Engineer: The target is a DUF3024 domain-containing protein from Chloroflexota.

Target sequence: MNPTEYLIVIKTTIVANPIIASHQITRQRSSDYDAYIRVIASFIDNSRLEIMEYARITVEDDMELTRYSYHWMDSDNNLLIRWDNAEHYPDLPNFPYHLHDGDEKNVVPGEPMNISRVLDLIAERLEK

Starting minibinder: QLANLARLMPQTKEIMMEALAMMNKNKEIIKKIEESDDDDDDDDEEIERLRRSNRRLGAQLRRLLRVLGIYMRAFRAEEEEERRQ

A model of the two together, with the target as the first chain:
């Protein structure tokens, strides 16, 4: 998979997800070796997700998601959950994967994330 | 409603056009490689990579076509409702 194809897959995943009411790509670029995208998605409950992904091509001709941030907020811009892998918390288990749960200061260990996994988690929360 | 459909359809079509353009570019590259007299193993690997890329792009096109199908059915339903009024 190459960087341009990766962007097509990400955008298709967003457009095809039924809990997303609307979206706007605020930035995208690709080269022969990397891809970058930012999207703001609005959900059917009026919450929003700011998506940032930076992915690089590997030696095995595949894409690796090396940096991400998925910032989920309510309609008043209050944090619900942010999943990211910024290298700010080296003492947490599963470094660098973490999340901020309800409060920027409430940082807990996480797992590797991608847009499909984040959208599945949000969909589960909206089913209530 | 029709306002949401009017926004979502162009975004979906744009992604489809990007996928189709890339698939066509990959087909042209494959054709040029196959027309070359240079028959080495690196060419066979490149052709297979491009064919895998086109299979993945084809899967994305099928997803996008399903999305457009949902929009088109909603549009027809809205037209039918208007005719009854």

Analyst: All structures and binding changes here are computed predictions, not measurements.

Engineer: The first trial is Q11D. In the binder's first helix, Q11 rests against target H23 and hydrogen-bonds to its backbone. What does aspartate do?

Analyst: Predicted binding is much weaker. D11 still touches H23 and hydrogen-bonds to it, but no longer to its backbone. Aspartate is shorter, negatively charged and lacks glutamine's hydrogen-bond donor, so it probably suits this target strand poorly. The starting design remains the incumbent.

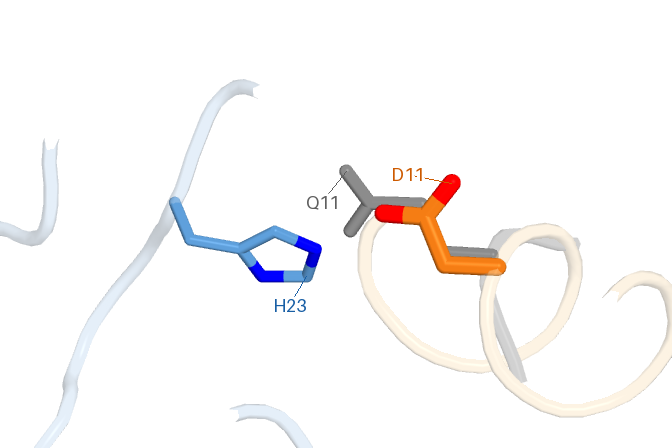
Binder swap Q11D beside target H23, with the old side chain gray, the new one orange and the target blue. Here and below, any dashes link polar atoms that lie close in one sampled model; only those that persist from model to model count as bonds in the text.

Engineer: What about M22L/N24Q/G69A? Binder M22 lies against target T4 and E5, while N24 and G69 have no lasting contact with the target.

Analyst: The modelled interface improves, and this becomes the incumbent. L22 keeps T4 and E5 and also reaches target I8, while Q24 and A69 stay out of contact. Elsewhere, binder Y71 gains a hydrogen bond to the backbone of target V15. Leucine may fit more snugly, and alanine may steady the second helix better than flexible glycine, but no swap can be credited alone.

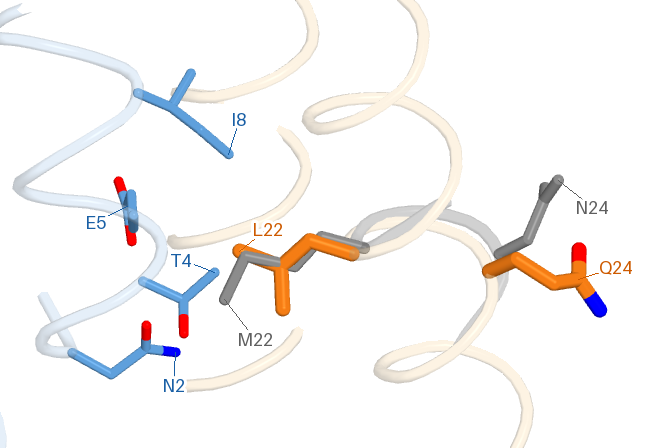
Binder swaps M22L and N24Q, with target N2, T4, E5 and I8.

Engineer: Next is Q11N/S53Y/R63Q. Binder Q11 bonds to the backbone of target H23, S53 hydrogen-bonds to target E5, and R63 leans on target T12.

Analyst: That is computed to be strongly unfavorable, and the binder has no reliable placement from which to read new contacts. Asparagine may be too short for the backbone bond, as aspartate seems to be, and tyrosine may crowd the space serine occupies.

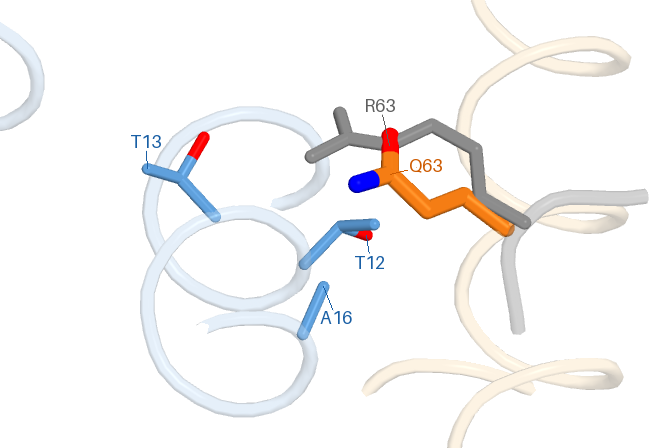
Binder swap R63Q overlaid on the incumbent's pose, near target T12, T13 and A16.

Engineer: How does I15W/E18Y/R63Q fare? Binder I15 sits against target K11 and V15. E18 touches target I8 and forms a salt bridge with K11, and R63 meets target T12.

Analyst: Predicted binding is far weaker, with no dependable bound arrangement. Tyrosine cannot supply the negative charge that pairs with K11, and tryptophan may be too large for isoleucine's place. R63Q recurs here, but its own effect cannot be separated from these.

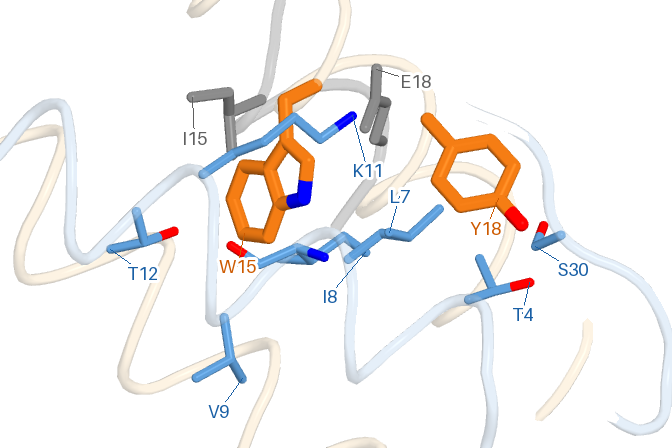
Binder swaps I15W and E18Y overlaid on the incumbent's pose, with target residues including I8, K11 and T12.

Engineer: Then comes N4Q/D43A/G58T. Binder N4 only grazes target A21 and S22, and neither D43 nor G58 keeps a contact with the target.

Analyst: Predicted binding is essentially unchanged, so the swaps are not kept. The longer Q4 settles against A21 and hydrogen-bonds to its backbone, while A43 and T58 remain off the interface. The contacts do not explain why the added bond brings no net benefit.

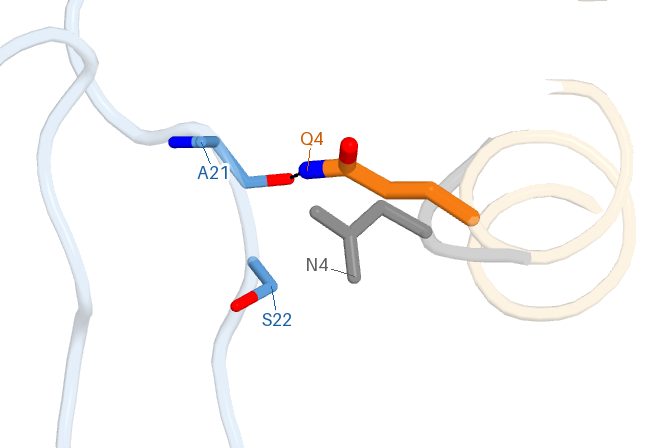
Binder swap N4Q beside target A21 and S22.

Engineer: And T12L/L57K/Q60W? The binder's own T12 brushes target V15, L57 lies against target E5 and I8, and Q60 touches target V9.

Analyst: The modelled interface deteriorates sharply, leaving the binder's position uncertain. Lysine could in principle pair with E5, but it also brings a charge beside nonpolar I8. That, or crowding from the larger side chains at 12 and 60, may account for the loss.

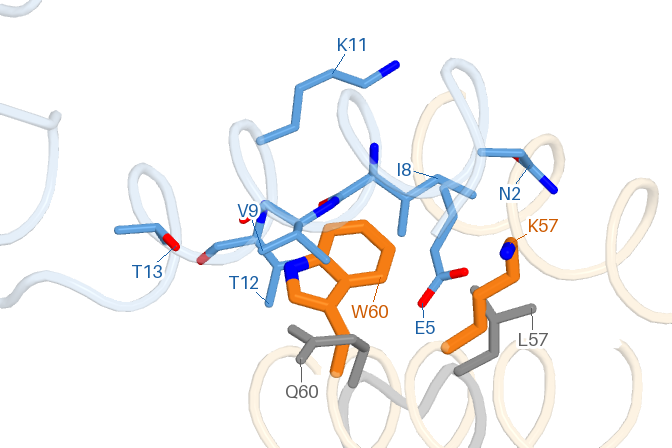
Binder swaps Q60W and L57K overlaid on the incumbent's pose, with target residues including E5, I8, V9 and T12.

Engineer: What happens with A19I/L22Y/R56H? Binder A19 touches target I8, and L22 covers target T4, E5 and I8. R56 rests on target M1 and E5, forming a salt bridge with the latter.

Analyst: Binding is predicted to be much weaker. I19 still touches I8. Y22 keeps T4 and hydrogen-bonds to target N2 but loses E5 and I8, and H56 retains only M1. Binder Y71 loses its backbone bond, although binder Q11 and R63 gain hydrogen bonds to target H23 and T13, respectively. The extra bulk may shift the binder along the target helix, costing more in fit than the new bonds repay.

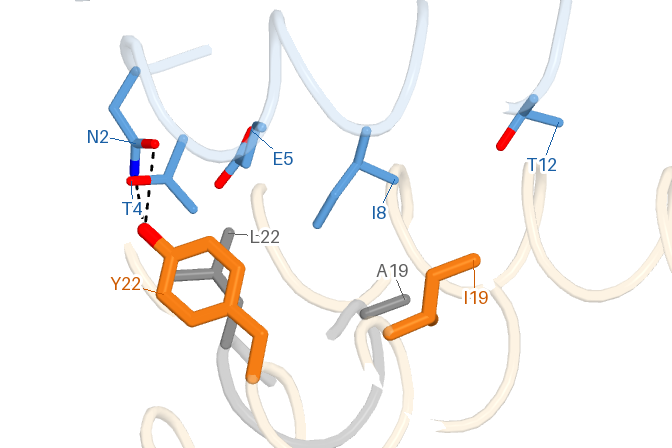
Binder swaps L22Y and A19I among target N2, T4, E5, I8 and T12.

Engineer: Consider E18K/R49L/Y71Q. Binder E18 pairs with target K11 and touches I8, R49 forms a salt bridge with target D61, and Y71 bonds to the backbone of target V15.

Analyst: This combination is computed to be highly unfavorable, and no trustworthy complex emerges. Lysine at 18 would face another positive charge in K11, and leucine cannot pair with D61. Lost charge matching is a plausible cause, though the swap at 71 may contribute.

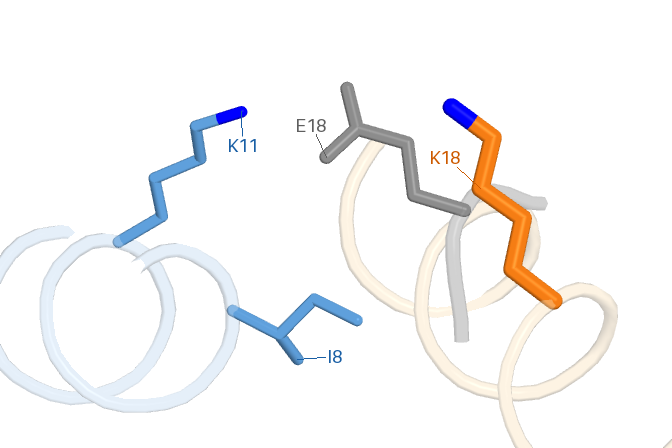
Binder swap E18K beside target I8 and K11.

Engineer: What of Q11W/I15T/L64M? Binder Q11 holds the backbone of target H23, I15 contacts target K11 and V15, and L64 sits on target T12.

Analyst: The modelled interface deteriorates badly, and the new contacts cannot be assigned with confidence. Tryptophan probably cannot reproduce glutamine's bonding geometry, and threonine offers V15 less nonpolar surface than isoleucine does. Methionine's share is unknown.

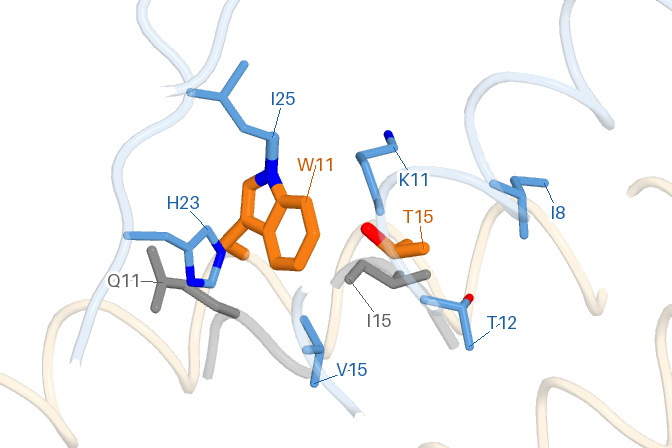
Binder swaps I15T and Q11W, with target residues including K11, V15 and H23.

Engineer: The next trial is R63I. In the binder's second helix, R63 lies against target T12.

Analyst: Predicted binding is stronger, and R63I joins the incumbent. I63 touches the same T12, so the contacts alone do not explain the gain. Arginine has no salt bridge to the target here, and a compact nonpolar side chain may cover threonine's methyl group at a lower cost in lost motion and hydration.

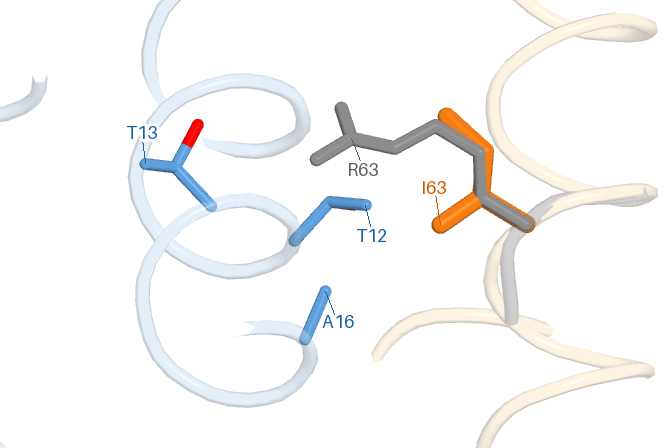
Binder swap R63I near target T12, T13 and A16.

Engineer: How about N4Y/L8I/A19W? Binder N4 skims target A21 and S22, L8 lightly meets target A21 and H23, and A19 sits against target I8.

Analyst: Far weaker binding is predicted, without a well-defined bound position. My main suspect is tryptophan in the space of a small alanine, which would fit the earlier loss involving A19I. Neither trial isolates position 19, however.

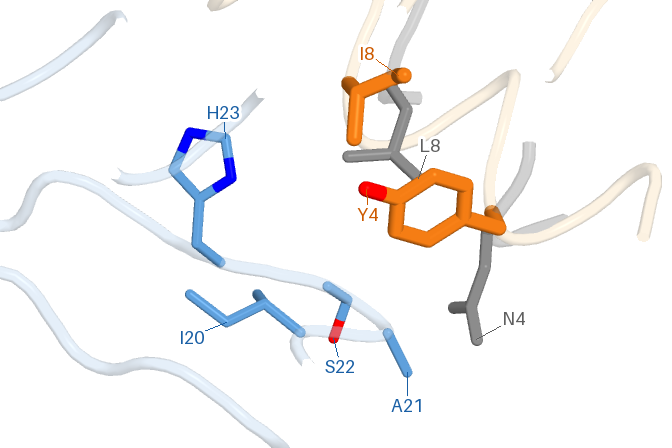
Binder swaps N4Y and L8I overlaid on the incumbent's pose, beside target I20, A21, S22 and H23.

Engineer: What does L20E do? Binder L20 is in the first helix and makes no sustained contact with the target.

Analyst: It is computed to be about neutral, and the incumbent keeps leucine. E20 does not engage the target either, which probably explains why a new charge is tolerated there.

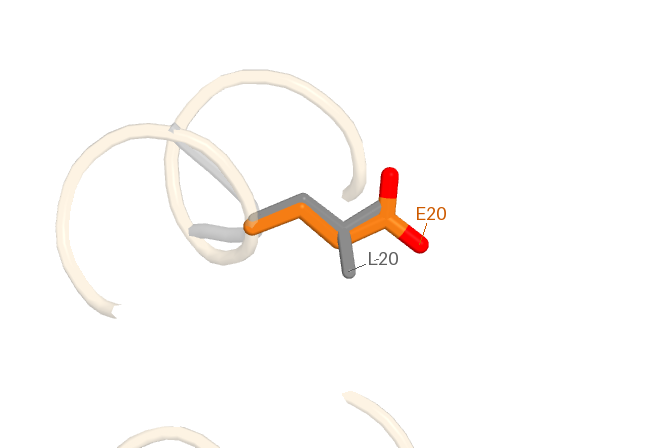
Binder swap L20E, with no target residue near enough to draw.

Engineer: And E28D? Binder E28, farther along that helix, also has no regular partner on the target.

Analyst: The modelled interface is about as good as before, so E28 stays. Aspartate retains the charge on a shorter side chain and likewise makes no stable contact, presumably leaving the target little to respond to.

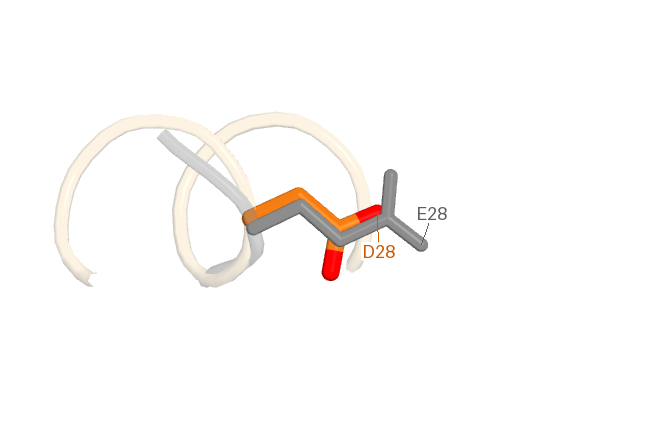
Binder swap E28D, with no target residue within drawing range.

Engineer: What comes of L8S/L57A/L64K? Binder L8 grazes target A21 and H23, L57 covers target E5 and I8, and L64 rests on target T12.

Analyst: The set is computed to be very unfavorable, with no convincing bound structure. Alanine probably leaves a gap over I8, and lysine puts a charge where leucine meets T12. Removing these leucines may also loosen the binder's own fold.

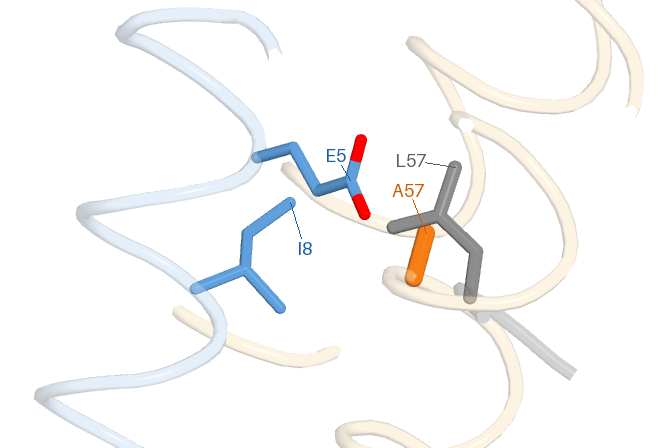
Binder swap L57A overlaid on the incumbent's pose, beside target E5 and I8.

Engineer: Now R56Q. Binder R56 lies against target M1 and E5 and has a salt bridge with E5.

Analyst: Predicted binding holds roughly level, and the incumbent keeps arginine. Q56 only brushes M1 and E5, and the salt bridge is gone. That pair apparently adds little overall, perhaps because water satisfies the charges nearly as well. This also suggests that losing the bridge is not enough to explain the result for A19I/L22Y/R56H.

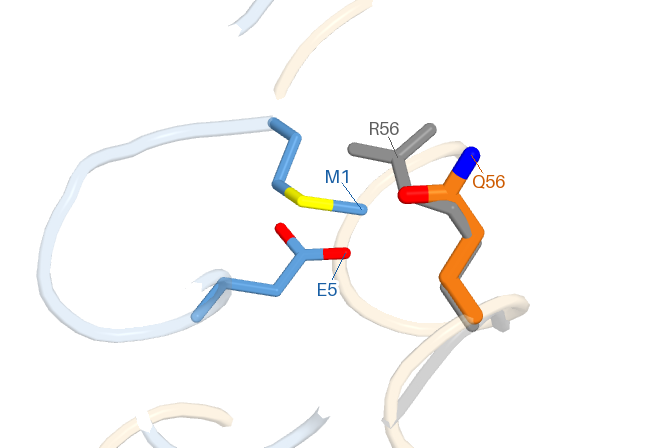
Binder swap R56Q beside target M1 and E5.

Engineer: What about Q11K/E18K/L64V? Binder Q11 bonds to the backbone of target H23, E18 touches target I8 and pairs with K11, and L64 contacts target T12.

Analyst: Predicted binding is much weaker, and the binder cannot be placed reliably. As before, E18K would likely turn attraction to K11 into repulsion. Lysine at binder position 11 may also forfeit the backbone bond, and valine may fall short of T12, but their separate effects are unresolved.

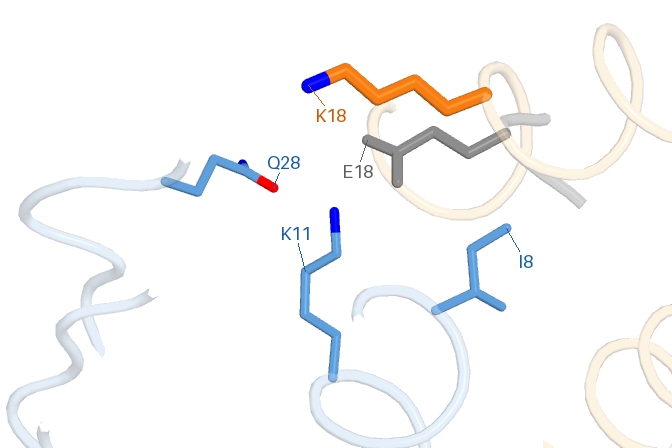
Binder swap E18K overlaid on the incumbent's pose, near target I8, K11 and Q28.

Engineer: Which design is best overall?

Analyst: The one carrying M22L/N24Q/G69A and R63I, whose predicted binding is stronger than the starting design's.

Final sequence: QLANLARLMPQTKEIMMEALALMQKNKEIIKKIEESDDDDDDDDEEIERLRRSNRRLGAQLRILLRVLAIYMRAFRAEEEEERRQ

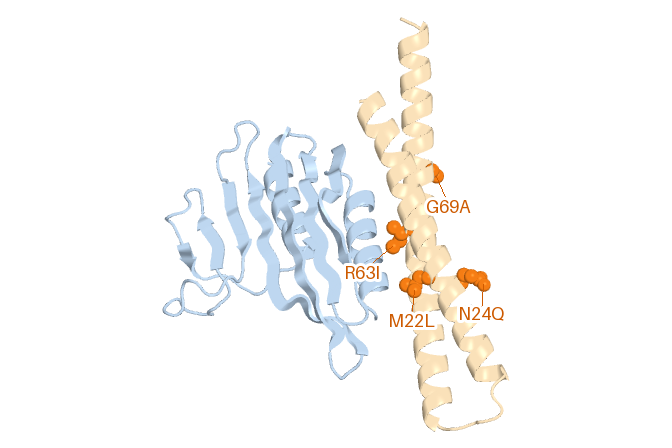
The whole final complex, with the target pale blue, the binder pale orange and the side chains that differ from the start as orange spheres.

Engineer: What does this target want from a binder?

Analyst: The predictions favor compact nonpolar side chains along the target helix from T4 to A16. On the binder's first helix, I15 covers target K11 and V15, small A19 meets I8, and L22 lies on T4 and E5. On the second, L57 covers target E5 and I8, I63 and L64 meet T12, and V67 reaches A16. Only isoleucine at 63 has a predicted gain isolated by a single swap.

Around that strip, they favor matched polar partners. The clearest is binder Q11, bonding to the backbone of target H23, followed by a negative charge at 18 opposite target K11. Binder R49 pairs with target D61, S53 bonds to target E5, Q60 rests on target V9 and T12, and Y71 bonds to the backbone of target V15, though none of these is tested alone. Glutamine is tolerated at 56, as are the swaps at 20 and 28.

The predictions argue against replacing Q11 and, on the less direct evidence of combined swaps, against bulky aromatics at 15, 19 or 22, a positive charge at 18, and shrinking or charging the leucines at 57 and 64.